# Designing a minibinder for ribonuclease VapC

The target is ribonuclease VapC from the Terrabacteria group.

Target sequence: MAPPLIVLDTTVLVDLLRGFDASRQFVDALDRRITCSEVTRVELLQGMRPHERSRTERLLSIVHWVPVDEGIARHAGMLGRRFRQSHSGIGAVDLIVAATALELQAPLATHNVRHFPMFKGLQPPY

Starting binder sequence: QYRYFDDYYARNPEDRARLERYRRMTPRELYFESRREDRRSGRGSLRDPFSRLLDRLFRRQVLQ

Computed backbone of the complex, before any changes:
């Protein structure tokens, strides 16, 4: 039986790559399959420092990656129409991550909780 | 007619080879190649907490 999923966004993976103990402890304790949207891959690769390449690629190789298919893209657009006017700072990547979590019926772990008003009561994982 | 692609790869010759290599690699192959490159850089010990975590996650998510 496959384990249930959890979606992590860029904020959690960057903490992990930068050696934050709290992120390592959080990820180590998970009993869910670590899952990310492919847009998170774009953000990690775009933002990585040159000396981080090997660590970054090793982390990328273990994550369960979710493509942005038509259903997720449409869902993200609907979330944008509903929330971006009242919540400044929500970007397309945030909407895609939110739609991914909703489509998978999986929890989301992020530090950018203000960018995810569709998830009431969302708290940083650490 | 559409020389934009040829010009891009002429200026960036490693990009085509790198992308083709990643496209063919399994997660297992990428993990061990990246682990070996990290060791060669001298930055990380395989015993550090990050490396230990990734080895555990690799066993759980890729090998399982």
């Amino acid at each position: 039986m496959a384990p249930p999923l959890i979606v992590l966004d860029t904020t959690v993976l960057v903490d992990l790559l930068r050696g934050f103990d709290a992120s390592r402890q959080f990820v180590d304790a998970l009993d869910r399959r670590i899952t990310c949207s492919e847009v998170t891959r774009v953000e990690l690769l775009q933002g990585m420092r040159p000396h981080e390449r090997s660590r970054t690629e090793r982390l990328l190789s273990i994550v369960h990656w979710v493509p942005v298919d038509e259903g997720i893209a449409r869902h993200a657009g609907m979330l944008g129409r509903r929330f971006r006017q009242s919540h400044s700072g929500i970007g397309a990547v945030d909407l895609i991550v939110a739609a991914t979590a909703l489509e998978l019926q999986a929890p989301l772990a992020t530090h950018n909780v203000r960018h995810f008003p569709m998830f009431k009561g969302l708290q940083p994982p650490y | 007619q559409y020389r934009y692609f040829d010009d891009y790869y002429a200026r960036n010759p490693e990009d085509r080879a790198r992308l083709e290599r990643y496209r063919r690699m399994t997660p297992r192959e990428l993990y061990f190649e990246s682990r070996r490159e990290d060791r060669r850089s001298g930055r990380g010990s395989l015993r550090d907490p990050f490396s230990r975590l990734l080895d555990r996650l690799f066993r759980r998510q890729v090998l399982q």

All structures and changes in binding described here come from computer prediction rather than laboratory measurement.

## The face around target Arg58

What does Y31W+D38Y+R56N do to the starting design? Binder Tyr31 packs on target Arg58 and Ile62. Binder Asp38 hydrogen-bonds to target Ser54, touches Arg55 and forms a salt bridge with Arg58, while binder Arg56 pairs with target Asp28.

Predicted binding is about the same, so the starting design remains the current lead. Binder Trp31 keeps only target Ile62, and binder Asn56 hardly reaches target Asp28. Binder Tyr38 lies against target Ser54, Arg55 and Arg58, hydrogen-bonding to Arg55. The new contacts may offset the lost salt bridges.

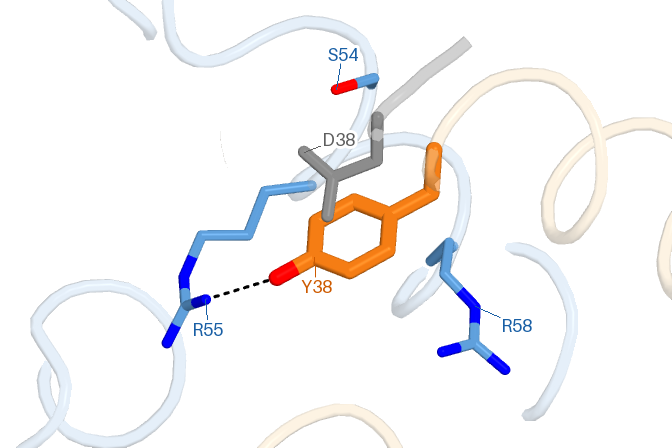
D38Y beside target Ser54, Arg55 and Arg58, with the old side chain gray, the new one orange and target residues blue. In every panel, a dashed line is a polar contact in that particular model; only those that persist from model to model count as bonds in the text.

How does F5D fare, replacing a binder loop phenylalanine that has no steady target contact?

It is predicted to be tolerated but brings no gain, and is not kept. The aspartate makes no lasting contact either.

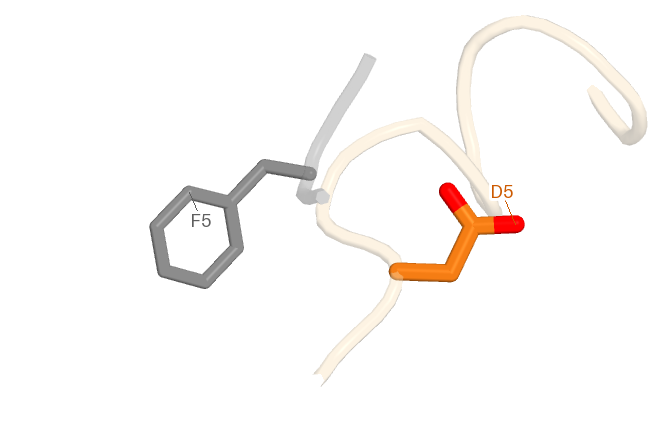
F5D, with the old binder overlaid on the new pose and no target residue nearby.

What happens with L54M, where the binder's leucine in helix 3 packs on target Arg58 and Leu59?

This candidate ranks higher and becomes the current lead. Methionine keeps both contacts and adds target Ile62, probably because its longer, flexible chain reaches further across the nonpolar patch. Elsewhere, binder Asp48 gains a salt bridge with target Arg55.

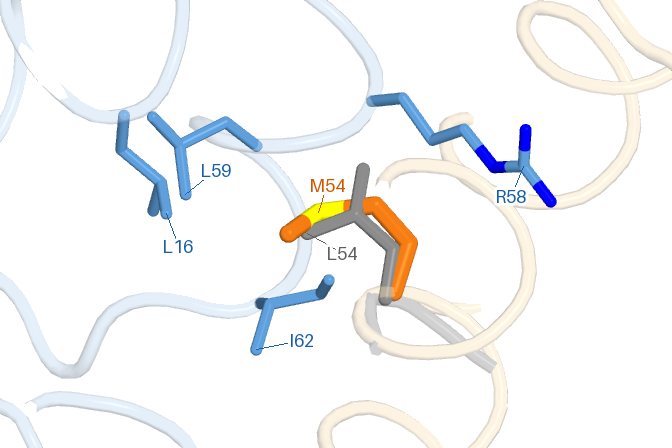
L54M among target Leu16, Arg58, Leu59 and Ile62.

## Helix 3 and its neighbours

What comes of L30A+L53V+L57N? Binder Leu30 rests on target Ser61, binder Leu53 on target Arg24, Val27 and Asp28, and binder Leu57 on target Val27, Ile34 and Ile62.

The candidate ranks far lower and is dropped. The prediction finds no reliable binding arrangement. Shrinking two leucines and making another polar plausibly removes too much hydrophobic packing, though no single edit can be blamed.

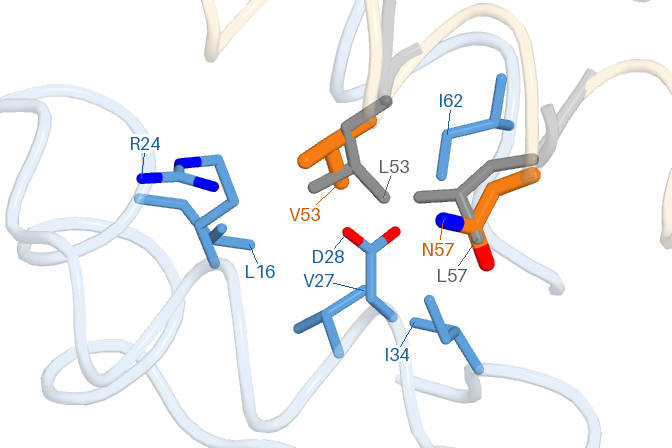
L53V and L57N near target Arg24, Val27, Asp28, Ile34 and Ile62.

How does R35L+S51D+Q61W compare with the current lead? Binder Arg35 presses against the like-charged target Arg58, to which binder Ser51 hydrogen-bonds. Binder Gln61 touches target Arg33 and Ile34 and bonds to the backbone of Ile34 and Ile62.

Predicted binding is stronger, and all three edits carry forward. Binder Leu35 packs on target Arg58 without the repulsion, and binder Asp51 forms a salt bridge with it. Binder Trp61 covers target Pro3, Arg32 and Arg33, with a backbone hydrogen bond to Arg33. Better charge matching and broader packing could both contribute.

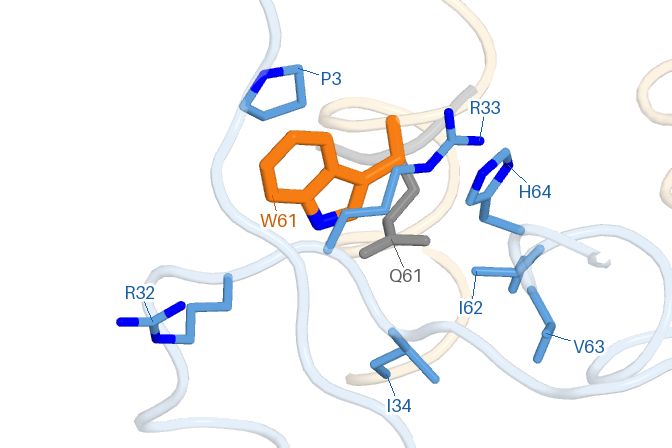
Q61W with target Pro3, Arg32, Arg33, Ile34 and Ile62.

What is the effect of L53I, given that the binder's leucine touches target Arg24, Val27 and Asp28?

The ranking is essentially unchanged, and leucine stays. Isoleucine contacts only target Arg24, which suggests some leeway for a nonpolar side chain of the same size.

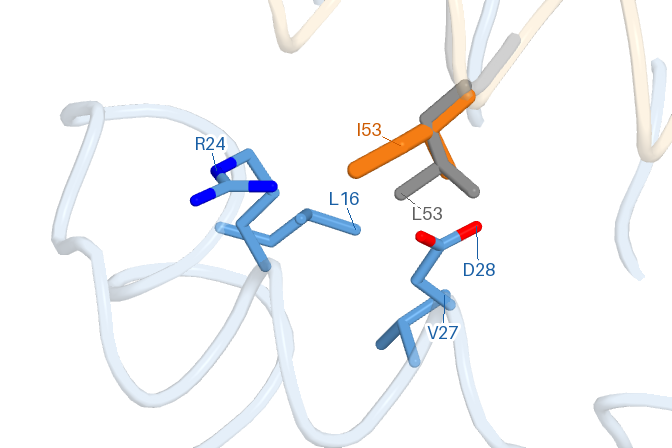
L53I near target Leu16, Arg24, Val27 and Asp28.

## Helix 2 and the N-terminal loop

What does D38S do, replacing the binder aspartate that hydrogen-bonds to target Ser54 and pairs with Arg58?

It is predicted to diminish binding sharply and is discarded. Serine only grazes those residues, and binder Ser34 loses its own hydrogen bonds to target Arg58. Serine probably offers neither aspartate's charge nor the broad packing that tyrosine supplied earlier.

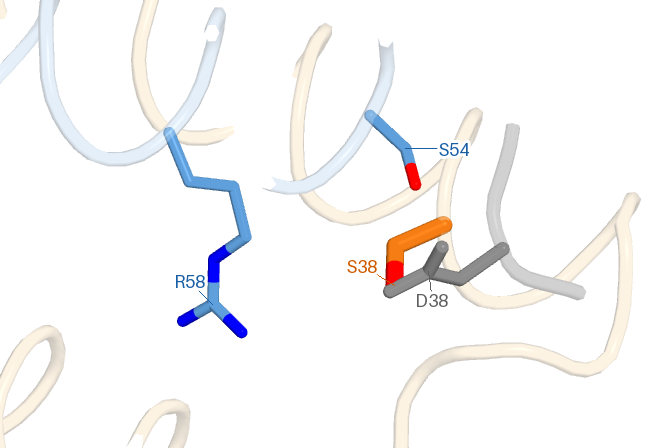
D38S beside target Ser54 and Arg58.

Where does Q1N+N12T+S34T rank? Binder Gln1 and Asn12 have no steady target contact, while binder Ser34 touches target Ser54 and hydrogen-bonds to Arg58.

It ranks lower, so the current lead stands. Binder Thr34 keeps the bonds to target Arg58, adds a backbone hydrogen bond with Ser54 and packs on Glu57. Binder Asn1 brushes target Thr11 and Asn112, and binder Thr12 stays clear. These contacts do not explain the decline.

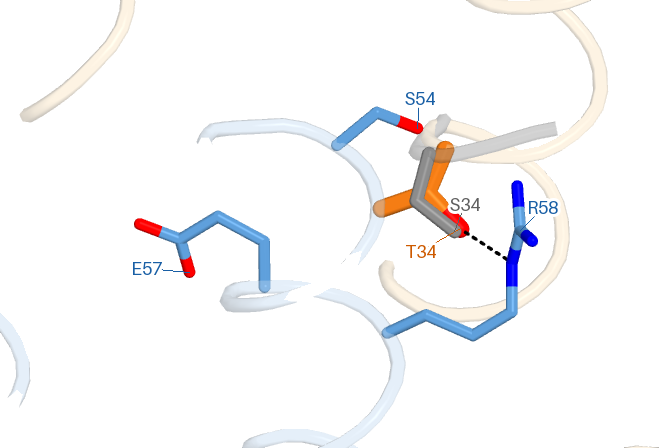
S34T with target Ser54, Glu57 and Arg58.

How does Y31E fare, putting an acid where the binder's tyrosine lies on target Arg58 and Ile62?

Predicted binding is much weaker, and tyrosine stays. The glutamate makes no stable contact, the binder shifts, and its Ser34 loses hold of target Arg58. Since tryptophan was tolerated alongside other edits, this spot probably needs a large packing surface more than an opposite charge.

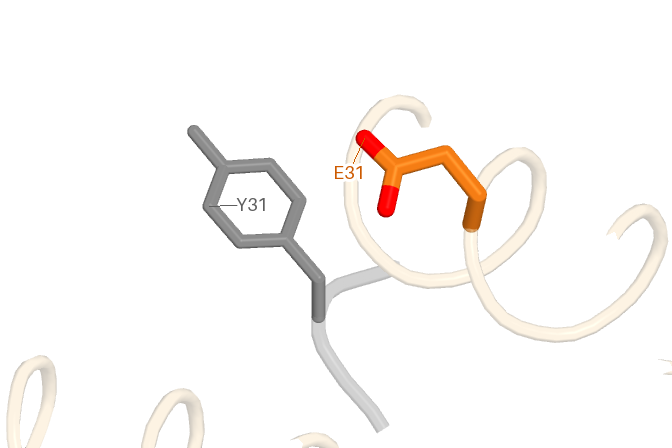
Y31E, with the old binder overlaid on the new pose and no target residue close enough to draw.

What about Q1N+Y8G+S34T? Binder Gln1 and Tyr8 make no lasting target contact, and binder Ser34 again meets target Ser54 and Arg58.

This candidate is superior by the score and becomes the current lead. Binder Thr34 makes the same contacts as before, binder Tyr22 gains a hydrogen bond to target Arg53, and binder Asn1 and Gly8 stay off the target. The earlier threonine candidate differs only at binder positions 8 and 12, so these loop residues appear to matter indirectly, and S34T alone cannot take the credit.

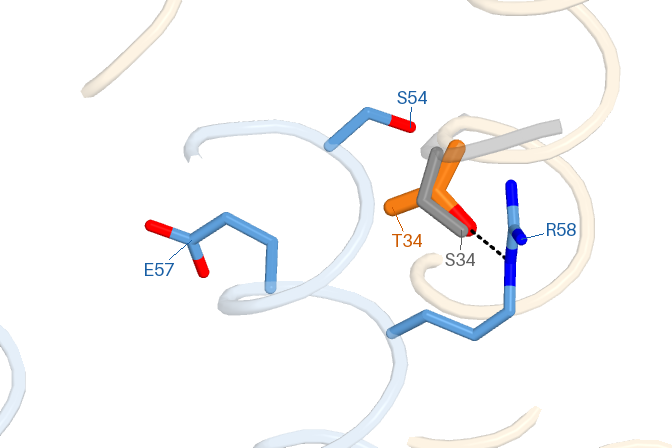
S34T against target Ser54, Glu57 and Arg58.

## The contact helices and outlying positions

What follows from Y31R+D51G+L53R? Binder Tyr31 packs on target Arg58 and Ile62, binder Asp51 pairs with target Arg58, and binder Leu53 covers target Arg24, Val27 and Asp28.

The combination is predicted to be severely damaging and is dropped, with no dependable pose emerging. Likely causes include positive charges placed near target arginines, the removed salt bridge and a helix-loosening glycine, but they cannot be separated.

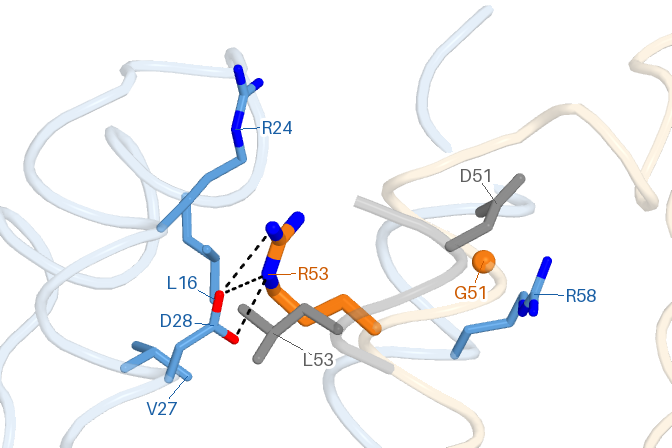
L53R and D51G near target Arg24, Val27, Asp28 and Arg58.

Does Y4E+E29Q+F32E change anything, when none of these binder residues steadily touches the target?

Predicted binding holds level, and the edits are not kept. The replacements also stay out of the interface, which probably explains their tolerance.

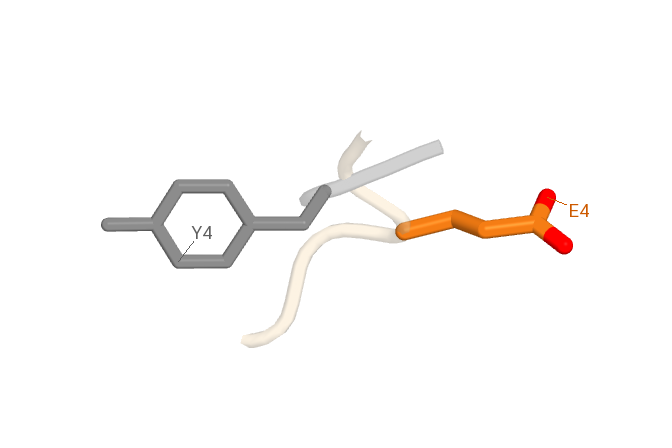
Y4E, with no target residue nearby.

And what of D15S, at a binder aspartate in helix 1 with no steady target contact?

It ranks far lower and is set aside. Serine makes no contact either, so the contacts offer no explanation. The aspartate might support the binder's fold or complement the target's positive charge from a distance.

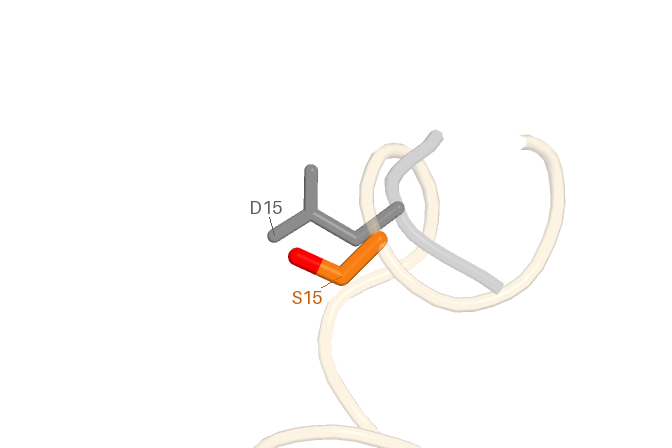
D15S, with no target residue within drawing range.

## The patch at target Leu16 and Leu17

What does T34V+L35F+F50Y do? Binder Thr34 bonds to target Ser54 and Arg58, binder Leu35 packs on target Arg58, and binder Phe50 sits on target Leu16, Leu17 and Arg55.

The candidate is markedly inferior by the score and is dropped. Binder Phe35 and Tyr50 preserve the packing, and the tyrosine adds a bond to the backbone of target Arg55. Binder Val34, lacking a hydroxyl, merely touches target Ser54, while binder Tyr22 and Glu37 lose their bonds to target Arg53. The lost polar network is a plausible cause, though no edit is isolated.

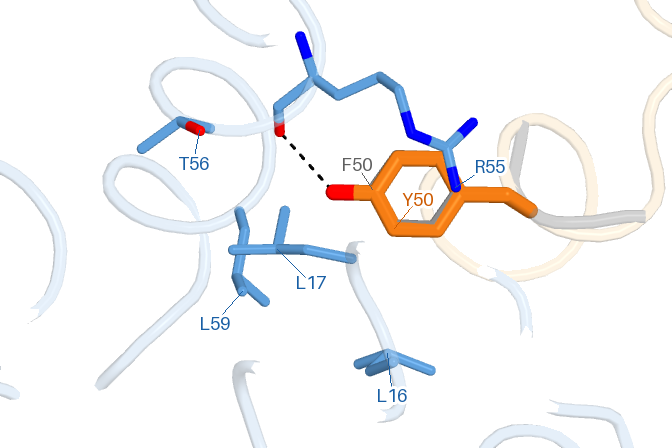
F50Y among target Leu16, Leu17, Arg55, Thr56 and Leu59.

How does L30V+D48F+P49F fare? Binder Leu30 touches target Ser61, binder Asp48 pairs with target Arg55, and binder Pro49 rests on target Arg24.

Predicted binding is far weaker, so the current lead stays. Binder Val30 keeps its contact, but neither new phenylalanine engages the target, and binder Phe50 slips off target Leu16. Aspartate followed by proline often starts a helix well, so the edits may disturb helix 3 as well as remove a salt bridge.

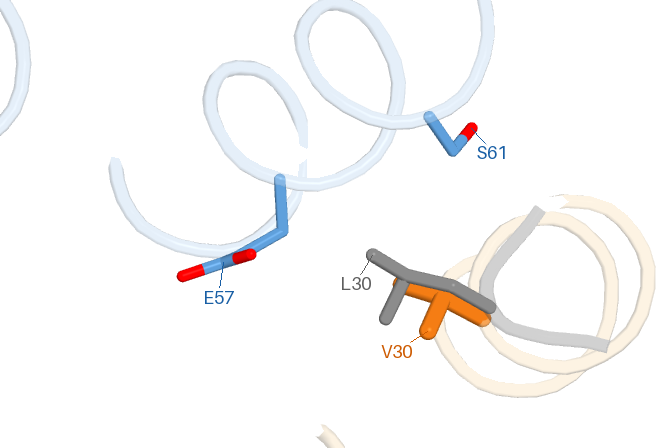
L30V beside target Glu57 and Ser61.

What results from R18N+L35F+F50N? Binder Arg18 lies against the like-charged target Arg53, binder Leu35 against target Arg58, and binder Phe50 against target Leu16, Leu17 and Arg55.

The set is predicted to diminish binding greatly and is not adopted. Binder Asn18 loses contact, and binder Phe35 still packs on target Arg58. Binder Asn50 trades its packing for hydrogen bonds to target Arg24 and the Leu16 backbone, probably a poor exchange on a hydrophobic patch. However, L35F also appeared in the Tyr50 candidate and may contribute to both declines.

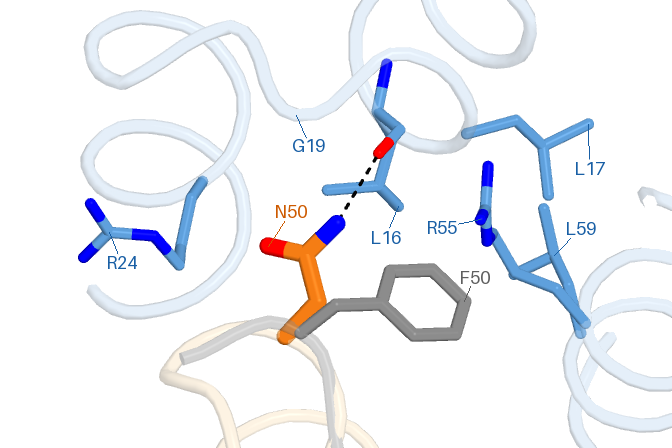
F50N near target Leu16, Leu17, Arg24 and Arg55.

## Around target Asp28, Arg33 and Arg58

Where does D38H+L53E+F58Y land? Binder Asp38 bonds to target Ser54 and Arg58, binder Leu53 packs on target Arg24, Val27 and Asp28, and binder Phe58 touches target Ile62.

It ranks much lower and is discarded. The pose moves, and binder His38 packs on target Arg58 without a salt bridge. Binder Glu53 leaves target Val27 and sits near the like-charged Asp28, while binder Tyr58 scarcely reaches target Ile62. Poorer charge matching and packing may share the blame.

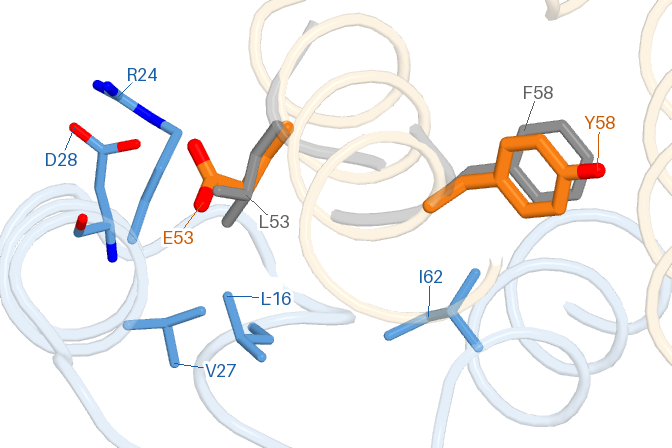
L53E and F58Y near target Arg24, Val27, Asp28 and Ile62.

What does L35R+D51S+W61F do? Binder Leu35 packs on target Arg58, binder Asp51 pairs with it, and binder Trp61 spans target Pro3, Arg32 and Arg33.

Predicted binding is weaker, and the current lead is retained. Binder Arg35 restores the repulsion with target Arg58, and binder Ser51 offers only a hydrogen bond. Binder Phe61 loses target Pro3 and the backbone bond to Arg33. This supports the earlier gain at these positions without showing which matters most.

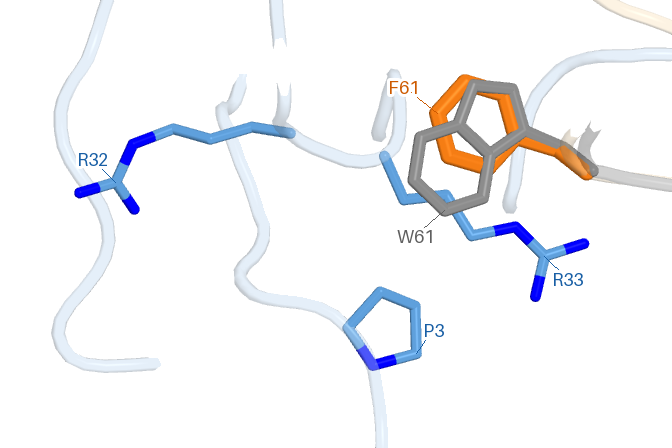
W61F beside target Pro3, Arg32 and Arg33.

## What this target wants from a binder

The best design carries Q1N+Y8G+S34T+R35L+S51D+L54M+Q61W and ranks far higher than the start, with a confidently predicted interface.

Final binder sequence: NYRYFDDGYARNPEDRARLERYRRMTPRELYFETLREDRRSGRGSLRDPFDRLMDRLFRRWVLQ

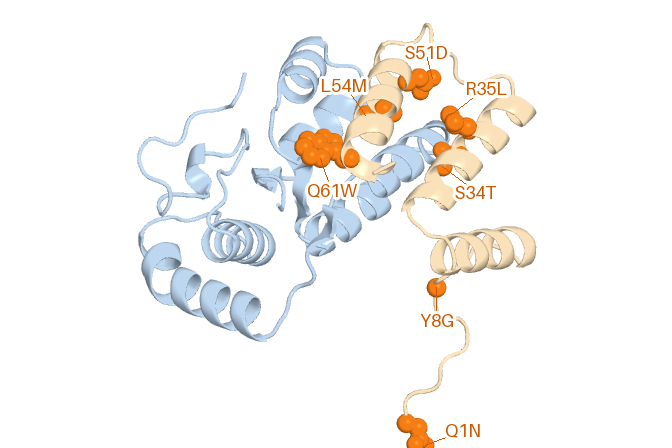
The final complex, with the target pale blue, the binder pale orange and side chains changed from the start as orange spheres.

The predictions favor surrounding target Arg58 with acids at binder positions 38 and 51, a hydroxyl at 34, an aromatic ring at 31 and leucine at 35. Along binder helix 3, they favor nonpolar side chains: Phe50 on target Leu16 and Leu17, leucine or isoleucine at 53 near target Arg24, Met54, Leu57 and Phe58 against target Ile62, and Trp61 by target Pro3, Arg32 and Arg33. Binder Asp48 and Pro49 also appear worth keeping. Only positions 31, 38, 53 and 54 among these are tested singly, so the other preferences are less certain.

The predictions argue against positive charge beside target Arg58, small or polar replacements on the hydrophobic face, serine at binder position 38 and glutamate at 31. Binder positions 4, 5, 29 and 32 accept the substitutions tried, but lack of contact does not guarantee freedom, as binder Asp15 shows.